Interviewer: The target is a Wzt C-terminal domain-containing protein from Chloroflexota: MPEYIKGGRMRLGWSVLCNDFERHDDGTLTLERVFTDTALGIPLLSPPPVHVTLNPPVVLVAYWYSESELDQGRYPAVLRVLAPADNQILTEWHFAIDLLSSTSNLTIFHLSDLIFVGDGMYEVHIDVQEFGEWSLVSRNSIFLRKTVQ

The starting minibinder is: MSDEERLYEAEDLEGGYRLFAYGPDDDEPVEVFRLARSLPDDARDLEPANSALLEALERAYRARPGRPLFLEQYDSDGRLVARALLVGVEDDD

Folding the sequences together gives this model.
Amino acid sequence: MPEYIKGGRMRLGWSVLCNDFERHDDGTLTLERVFTDTALGIPLLSPPPVHVTLNPPVVLVAYWYSESELDQGRYPAVLRVLAPADNQILTEWHFAIDLLSSTSNLTIFHLSDLIFVGDGMYEVHIDVQEFGEWSLVSRNSIFLRKTVQ
Amino acid sequence: MSDEERLYEAEDLEGGYRLFAYGPDDDEPVEVFRLARSLPDDARDLEPANSALLEALERAYRARPGRPLFLEQYDSDGRLVARALLVGVEDDD
Repeated sequence: MPEYIKGGRMRLGWSVLCNDFERHDDGTLTLERVFTDTALGIPLLSPPPVHVTLNPPVVLVAYWYSESELDQGRYPAVLRVLAPADNQILTEWHFAIDLLSSTSNLTIFHLSDLIFVGDGMYEVHIDVQEFGEWSLVSRNSIFLRKTVQ
Repeated sequence: MSDEERLYEAEDLEGGYRLFAYGPDDDEPVEVFRLARSLPDDARDLEPANSALLEALERAYRARPGRPLFLEQYDSDGRLVARALLVGVEDDD
């Protein structure tokens, strides 16, 4: 069958940082402890840079959809976590948004393990490729701060 | 004046986001935020739309601490494409 579903147009429904999520049998979703303006403390004894595991956990949940079956496809994407001072890329994850068998898809990113490089706003970006062009479609931020134990 | 059901009609279901909040003993949720519909083609930058949603979540949780929100997203044909329950961060201080 033709794969020239040329629409190829996918949409970010939403992307939200939270502690955890749950998918229910009736298809609904619950996001637990959604982060909106919360700074997370990191109890460190060592100076950065240092690998840390965030507690409580940090998860990015992103919902994607296509406007029609003509727009179904697989879309290359990349998630990046950026450092606060110089936007150095700390993590880069290549993935695909799969809209082949459904007009919607949910992607889950566990961001609890990261490289802490100092206090500040860490940005999480998702770029998606459509028709050979990359565009930034999702931006989230989390403020991380070293705490004294 | 018939103000209650007037404000937004069927076209409010075309694209965009709606956030609802439940009161203590509500049988029916109340819409607390709505973003103008986003069209599937050209002009709309998807990143600004999600940023507006995140700002709306912050405002809603600030106004009603600890209350969950109900998110609905509609496509340009008014079809519901996403539904989620969003539980905010509880103040543990």

How does it sit?

Designer: Structures and binding effects here are all computed, never measured. The binder's fourth strand pairs with the target's backbone from Leu29 to Val34. Along its second helix, Asn50 hydrogen-bonds to target Ser15, and Glu47 forms a salt bridge with target Arg139.

Interviewer: Is L85I with V87K stronger, weaker or unchanged?

Designer: Stronger, as predicted, so both carry forward. These fourth-strand residues keep their backbone pairing. Ile85 adds packing on target Thr28, while Lys87 reaches Thr30 and bridges to Glu32, which valine cannot do. Either mutation could be responsible.

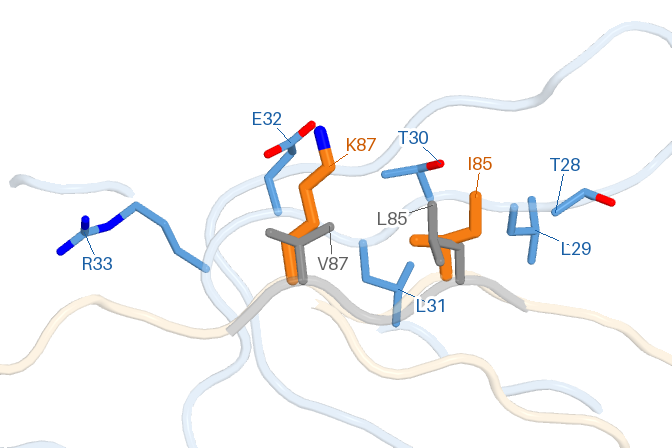
V87K and L85I beside target Thr28 to Arg33, with old side chains gray, new ones orange and target residues blue. Each close-up shows one of several predicted models, with close polar atoms joined by dashes; a bond that most other predictions lack is treated as absent in the text.

Interviewer: Would L39V, R44L, L54W and K87R be an upgrade?

Designer: No, a large predicted downgrade. Arg87 preserves lysine's contacts, so the trouble probably lies elsewhere. The binder's loop loses its contacts from position 39 to target Arg11 and from 44 to Arg9, while the bulky Trp54 settles against target Phe35 and Thr36.

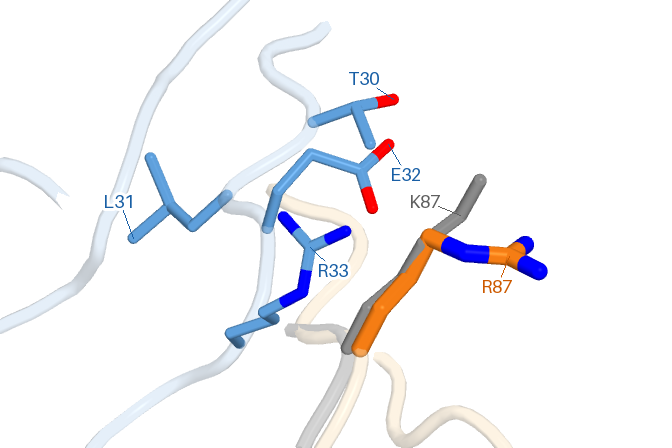
K87R beside target Thr30 to Arg33.

Interviewer: What does Y17L do to affinity?

Designer: It raises predicted affinity and is kept. Both side chains on this first strand only graze target Gly13. Binder Arg37 gains a salt bridge to target Glu67, so the benefit may be indirect.

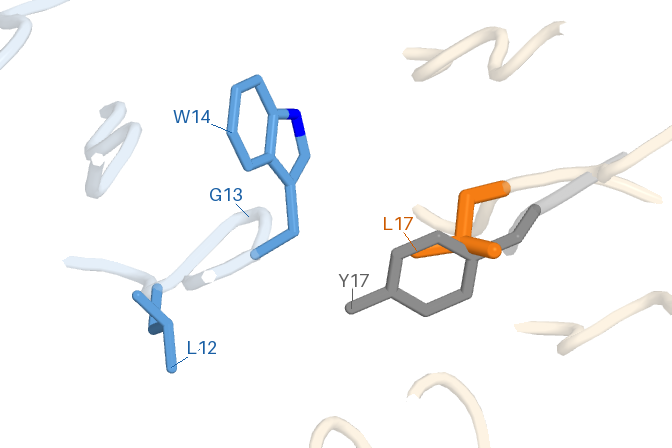
Y17L near target Leu12, Gly13 and Trp14.

Interviewer: Is R44K with A84G stronger or weaker than the running best?

Designer: Weaker, in the prediction. Loop residue 44 trades packing on target Ser135 for a bridge to Glu133, and binder Arg37 loses its bridge. Gly84 loses alanine's light touch on target Trp14, and glycine may also loosen the strand.

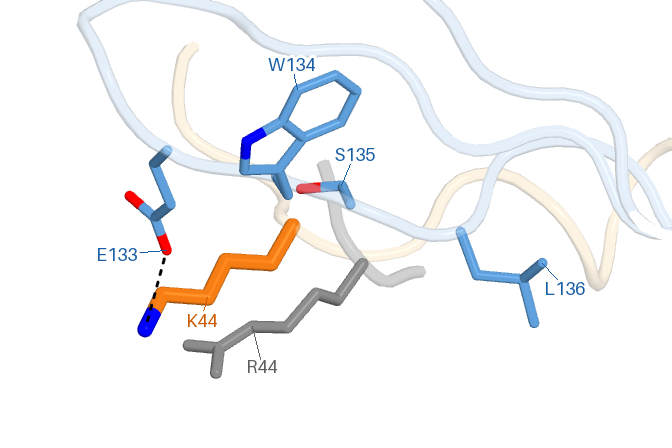
R44K near target Glu133 to Leu136.

Interviewer: How would you class R37L, N50W, E90R and D92E?

Designer: Predicted to be much weaker. No reliable pose emerges, so the new contacts are unknown. The mutations remove Arg37's charge and Asn50's polar amide, previously engaged with target Glu67 and Ser15, but the blame cannot be divided.

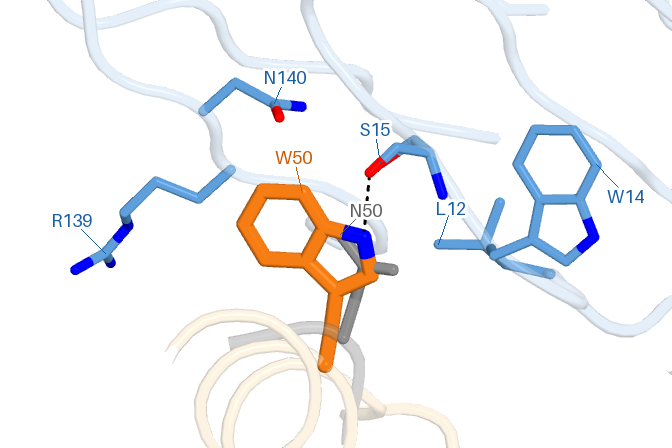
N50W with target Leu12, Trp14, Ser15, Arg139 and Asn140.

Interviewer: Does L54N improve things?

Designer: No, the prediction is a wash. Leucine on the helix only skims the target. Asparagine adds a hydrogen bond to target Ser15's backbone, perhaps just repaying the cost of shedding water.

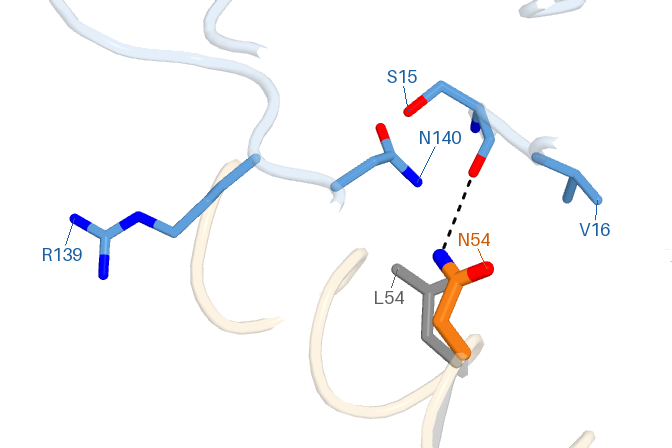
L54N near target Ser15, Val16, Arg139 and Asn140.

Interviewer: How does V81A affect affinity?

Designer: Predicted affinity holds steady. Valine and alanine on the fourth strand both only brush target Tyr63, so there seems little to lose.

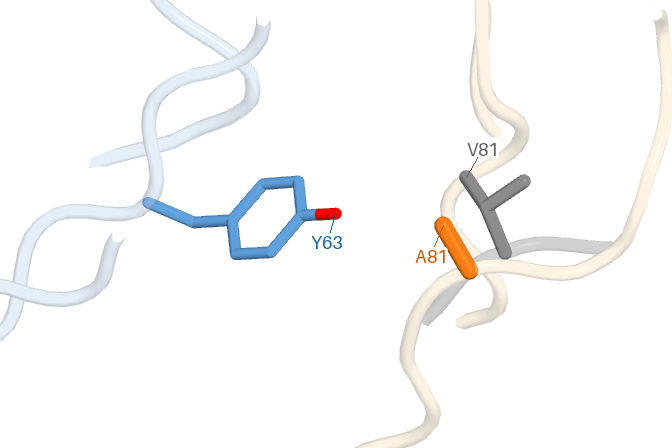
V81A beside target Tyr63.

Interviewer: Stronger or weaker with G15P, D26S, L54Q and Y61F?

Designer: Neither; modelled binding is equivalent. Gln54 bonds to target Ser15's backbone, as asparagine does. On the helix, Phe61 keeps target Val34 but loses Thr36. In the binder's loops, Pro15 hardly meets the target and Ser26 makes no lasting contact.

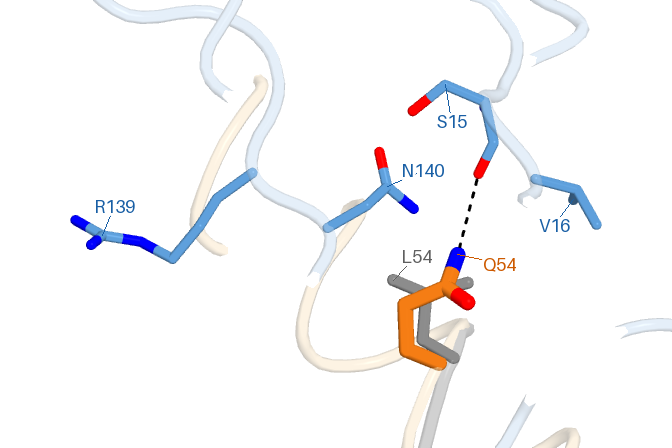
L54Q near target Ser15, Val16, Arg139 and Asn140.

Interviewer: Where do L57Y and G88W fall?

Designer: Much weaker, by prediction. Tyr57 packs on target Val34 and Thr36, which leucine only grazes, and loop Trp88 adds little. But binder Glu47 loses target Leu136 and Val137, and Asn50 loses Leu12. The added bulk may displace the helix.

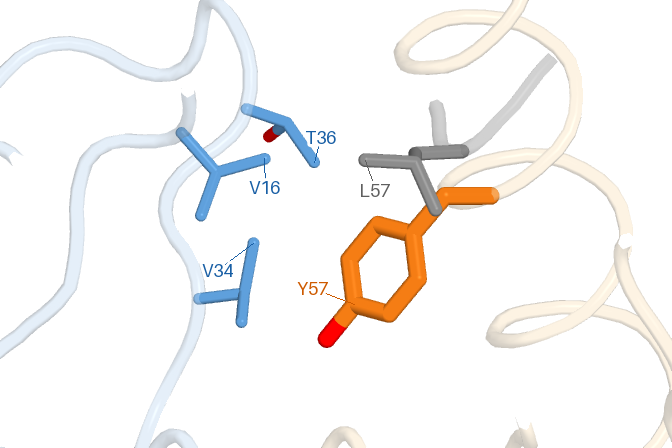
L57Y against target Val16, Val34 and Thr36.

Interviewer: Suppose we swap in D41Q, N50Y, L54Y and K87W. An upgrade?

Designer: No, a steep predicted downgrade. Tyr50 still bonds to target Ser15 but stops packing on Leu12 and Trp14, and Tyr54 makes little contact. Trp87 forfeits the bridge to target Glu32, and Gln41 the backbone bond to Arg9. Several losses may add up.

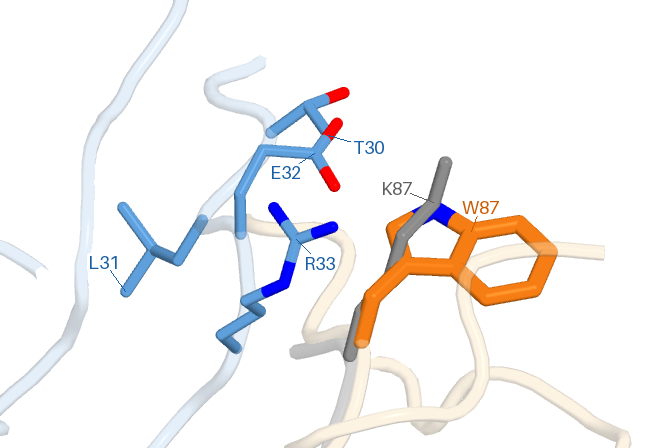
K87W beside target Thr30 to Arg33.

Interviewer: What happens to affinity with L46E, A84V and V89E?

Designer: It is predicted to rise, and all three stay. On the helix, Glu46 keeps target Val137 and adds Arg11 and Leu12, plausibly suiting the nearby positive charge. Val84 packs on target Trp14, Leu29 and Leu31, a hydrophobic patch alanine scarcely reaches. Loop Glu89 eases away from target Arg33.

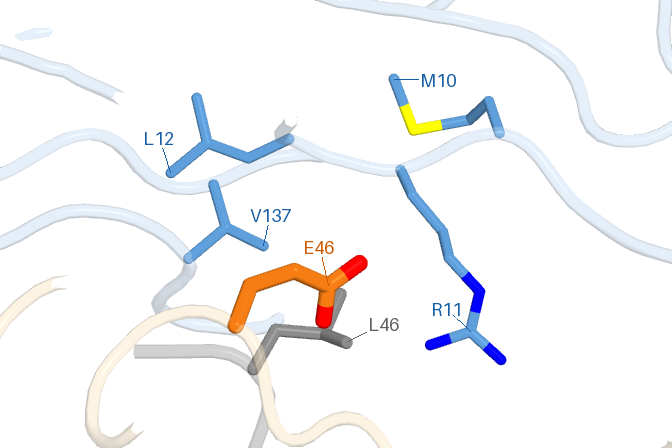
L46E with target Met10, Arg11, Leu12 and Val137.

Interviewer: Is A82E stronger or weaker than the running best?

Designer: Neither, as computed. From the fourth strand, glutamate bridges to target Arg23 and packs on Tyr63, where alanine has no stable contact. Those gains leave the lack of improvement unexplained.

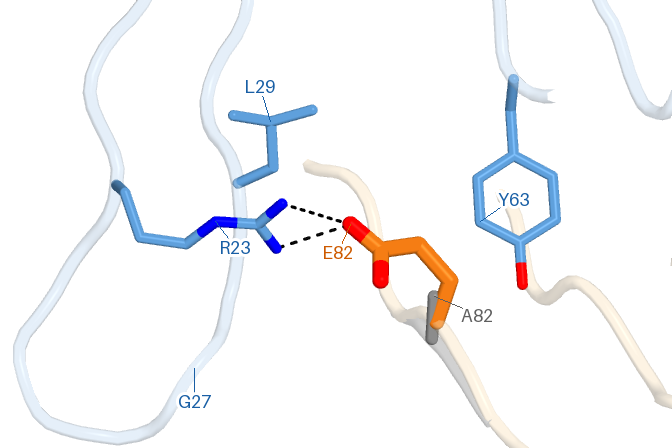
A82E near target Arg23, Gly27, Leu29 and Tyr63.

Interviewer: Stronger, weaker or unchanged for S38G, Y61F, Q73H and V81L?

Designer: Stronger in the model, and all are kept. On the third strand, His73 extends glutamine's contact with target Tyr63 to Gly13, Trp14 and Tyr65. Leu81 packs on both tyrosines, and loop Gly38 makes a backbone bond to target Arg11. Phe61 again loses target Thr36. Fuller coverage of the aromatic patch is a plausible cause, though no mutation is isolated.

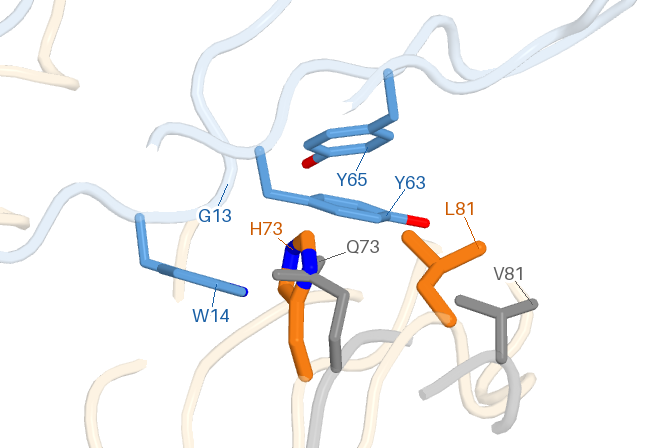
Q73H and V81L against target Gly13, Trp14, Tyr63 and Tyr65.

Interviewer: Would L17F, D45S, E46Q and L54V help?

Designer: No, predicted binding drops sharply. Two acids near target Arg11 disappear, taking Asp45's salt bridge with them, although Gln46 still packs there. Val54 retreats from target Asn140, and Phe17 adds nothing. Lost charge pairing is a likely contributor.

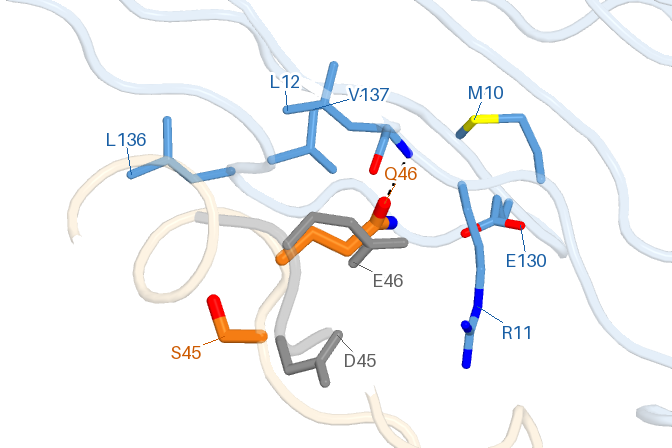
E46Q and D45S with target Met10 to Leu12, Glu130, Leu136 and Val137.

Interviewer: What do E58A and G88N do to affinity?

Designer: Nothing meaningful is predicted. Ala58 removes a negative charge from the helix beside target Asp37, and binder Arg62 bridges to that aspartate. Asn88 remains peripheral. Binder Lys87 loses its bridge, so the effects may cancel.

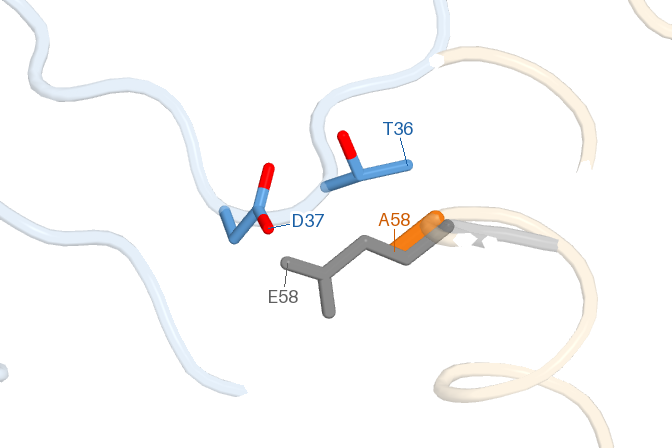
E58A beside target Thr36 and Asp37.

Interviewer: Stronger or weaker with E46I, L54W and E58Q?

Designer: Weaker, the model says. Ile46 gives up target Arg11 and Leu12. Trp54 moves from target Asn140 to Thr36 and Asp37, and Gln58 bonds to Asp37's backbone. Binder Glu47 loses target Val137 and Asn50 loses Trp14, suggesting a shifted helix.

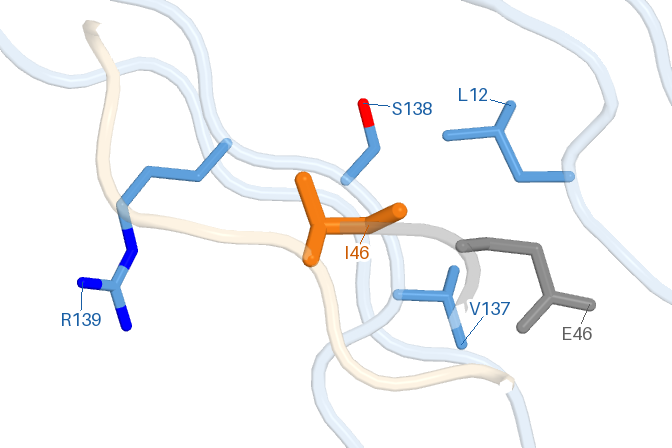
E46I near target Leu12 and Val137 to Arg139, with the old binder overlaid on the new pose.

Interviewer: Which design is best overall?

Designer: The one combining Y17L, S38G, L46E, Y61F, Q73H, V81L, A84V, L85I, V87K and V89E. It is predicted to bind far better than the start, with a confident interface: MSDEERLYEAEDLEGGLRLFAYGPDDDEPVEVFRLARGLPDDARDEEPANSALLEALERAFRARPGRPLFLEHYDSDGRLLARVILKGEEDDD

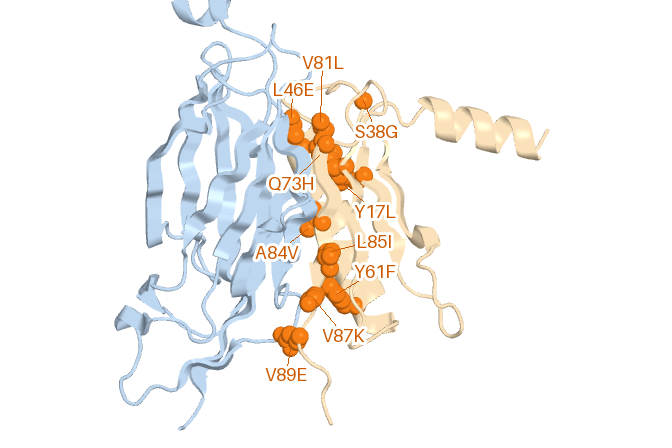
The final complex, target pale blue and binder pale orange, with changed side chains as orange spheres.

Interviewer: What does this target want?

Designer: The predictions favor a strand paired along target Leu29 to Val34, with Ile85 over the threonines and Lys87 by Glu32. They favor hydrophobic Val84 and Leu81, with His73, covering the target's patch around Trp14, Tyr63 and Tyr65. On the helix, they favor acids at 45 and 46 near target Arg11, Glu47 against Arg139, and compact, polar Asn50 at Ser15.

They discourage large aromatics at binder positions 50, 54 and 57, though those appear only alongside other mutations. An extra hydrogen bond or salt bridge alone, as at 54 or 82, need not improve predicted binding.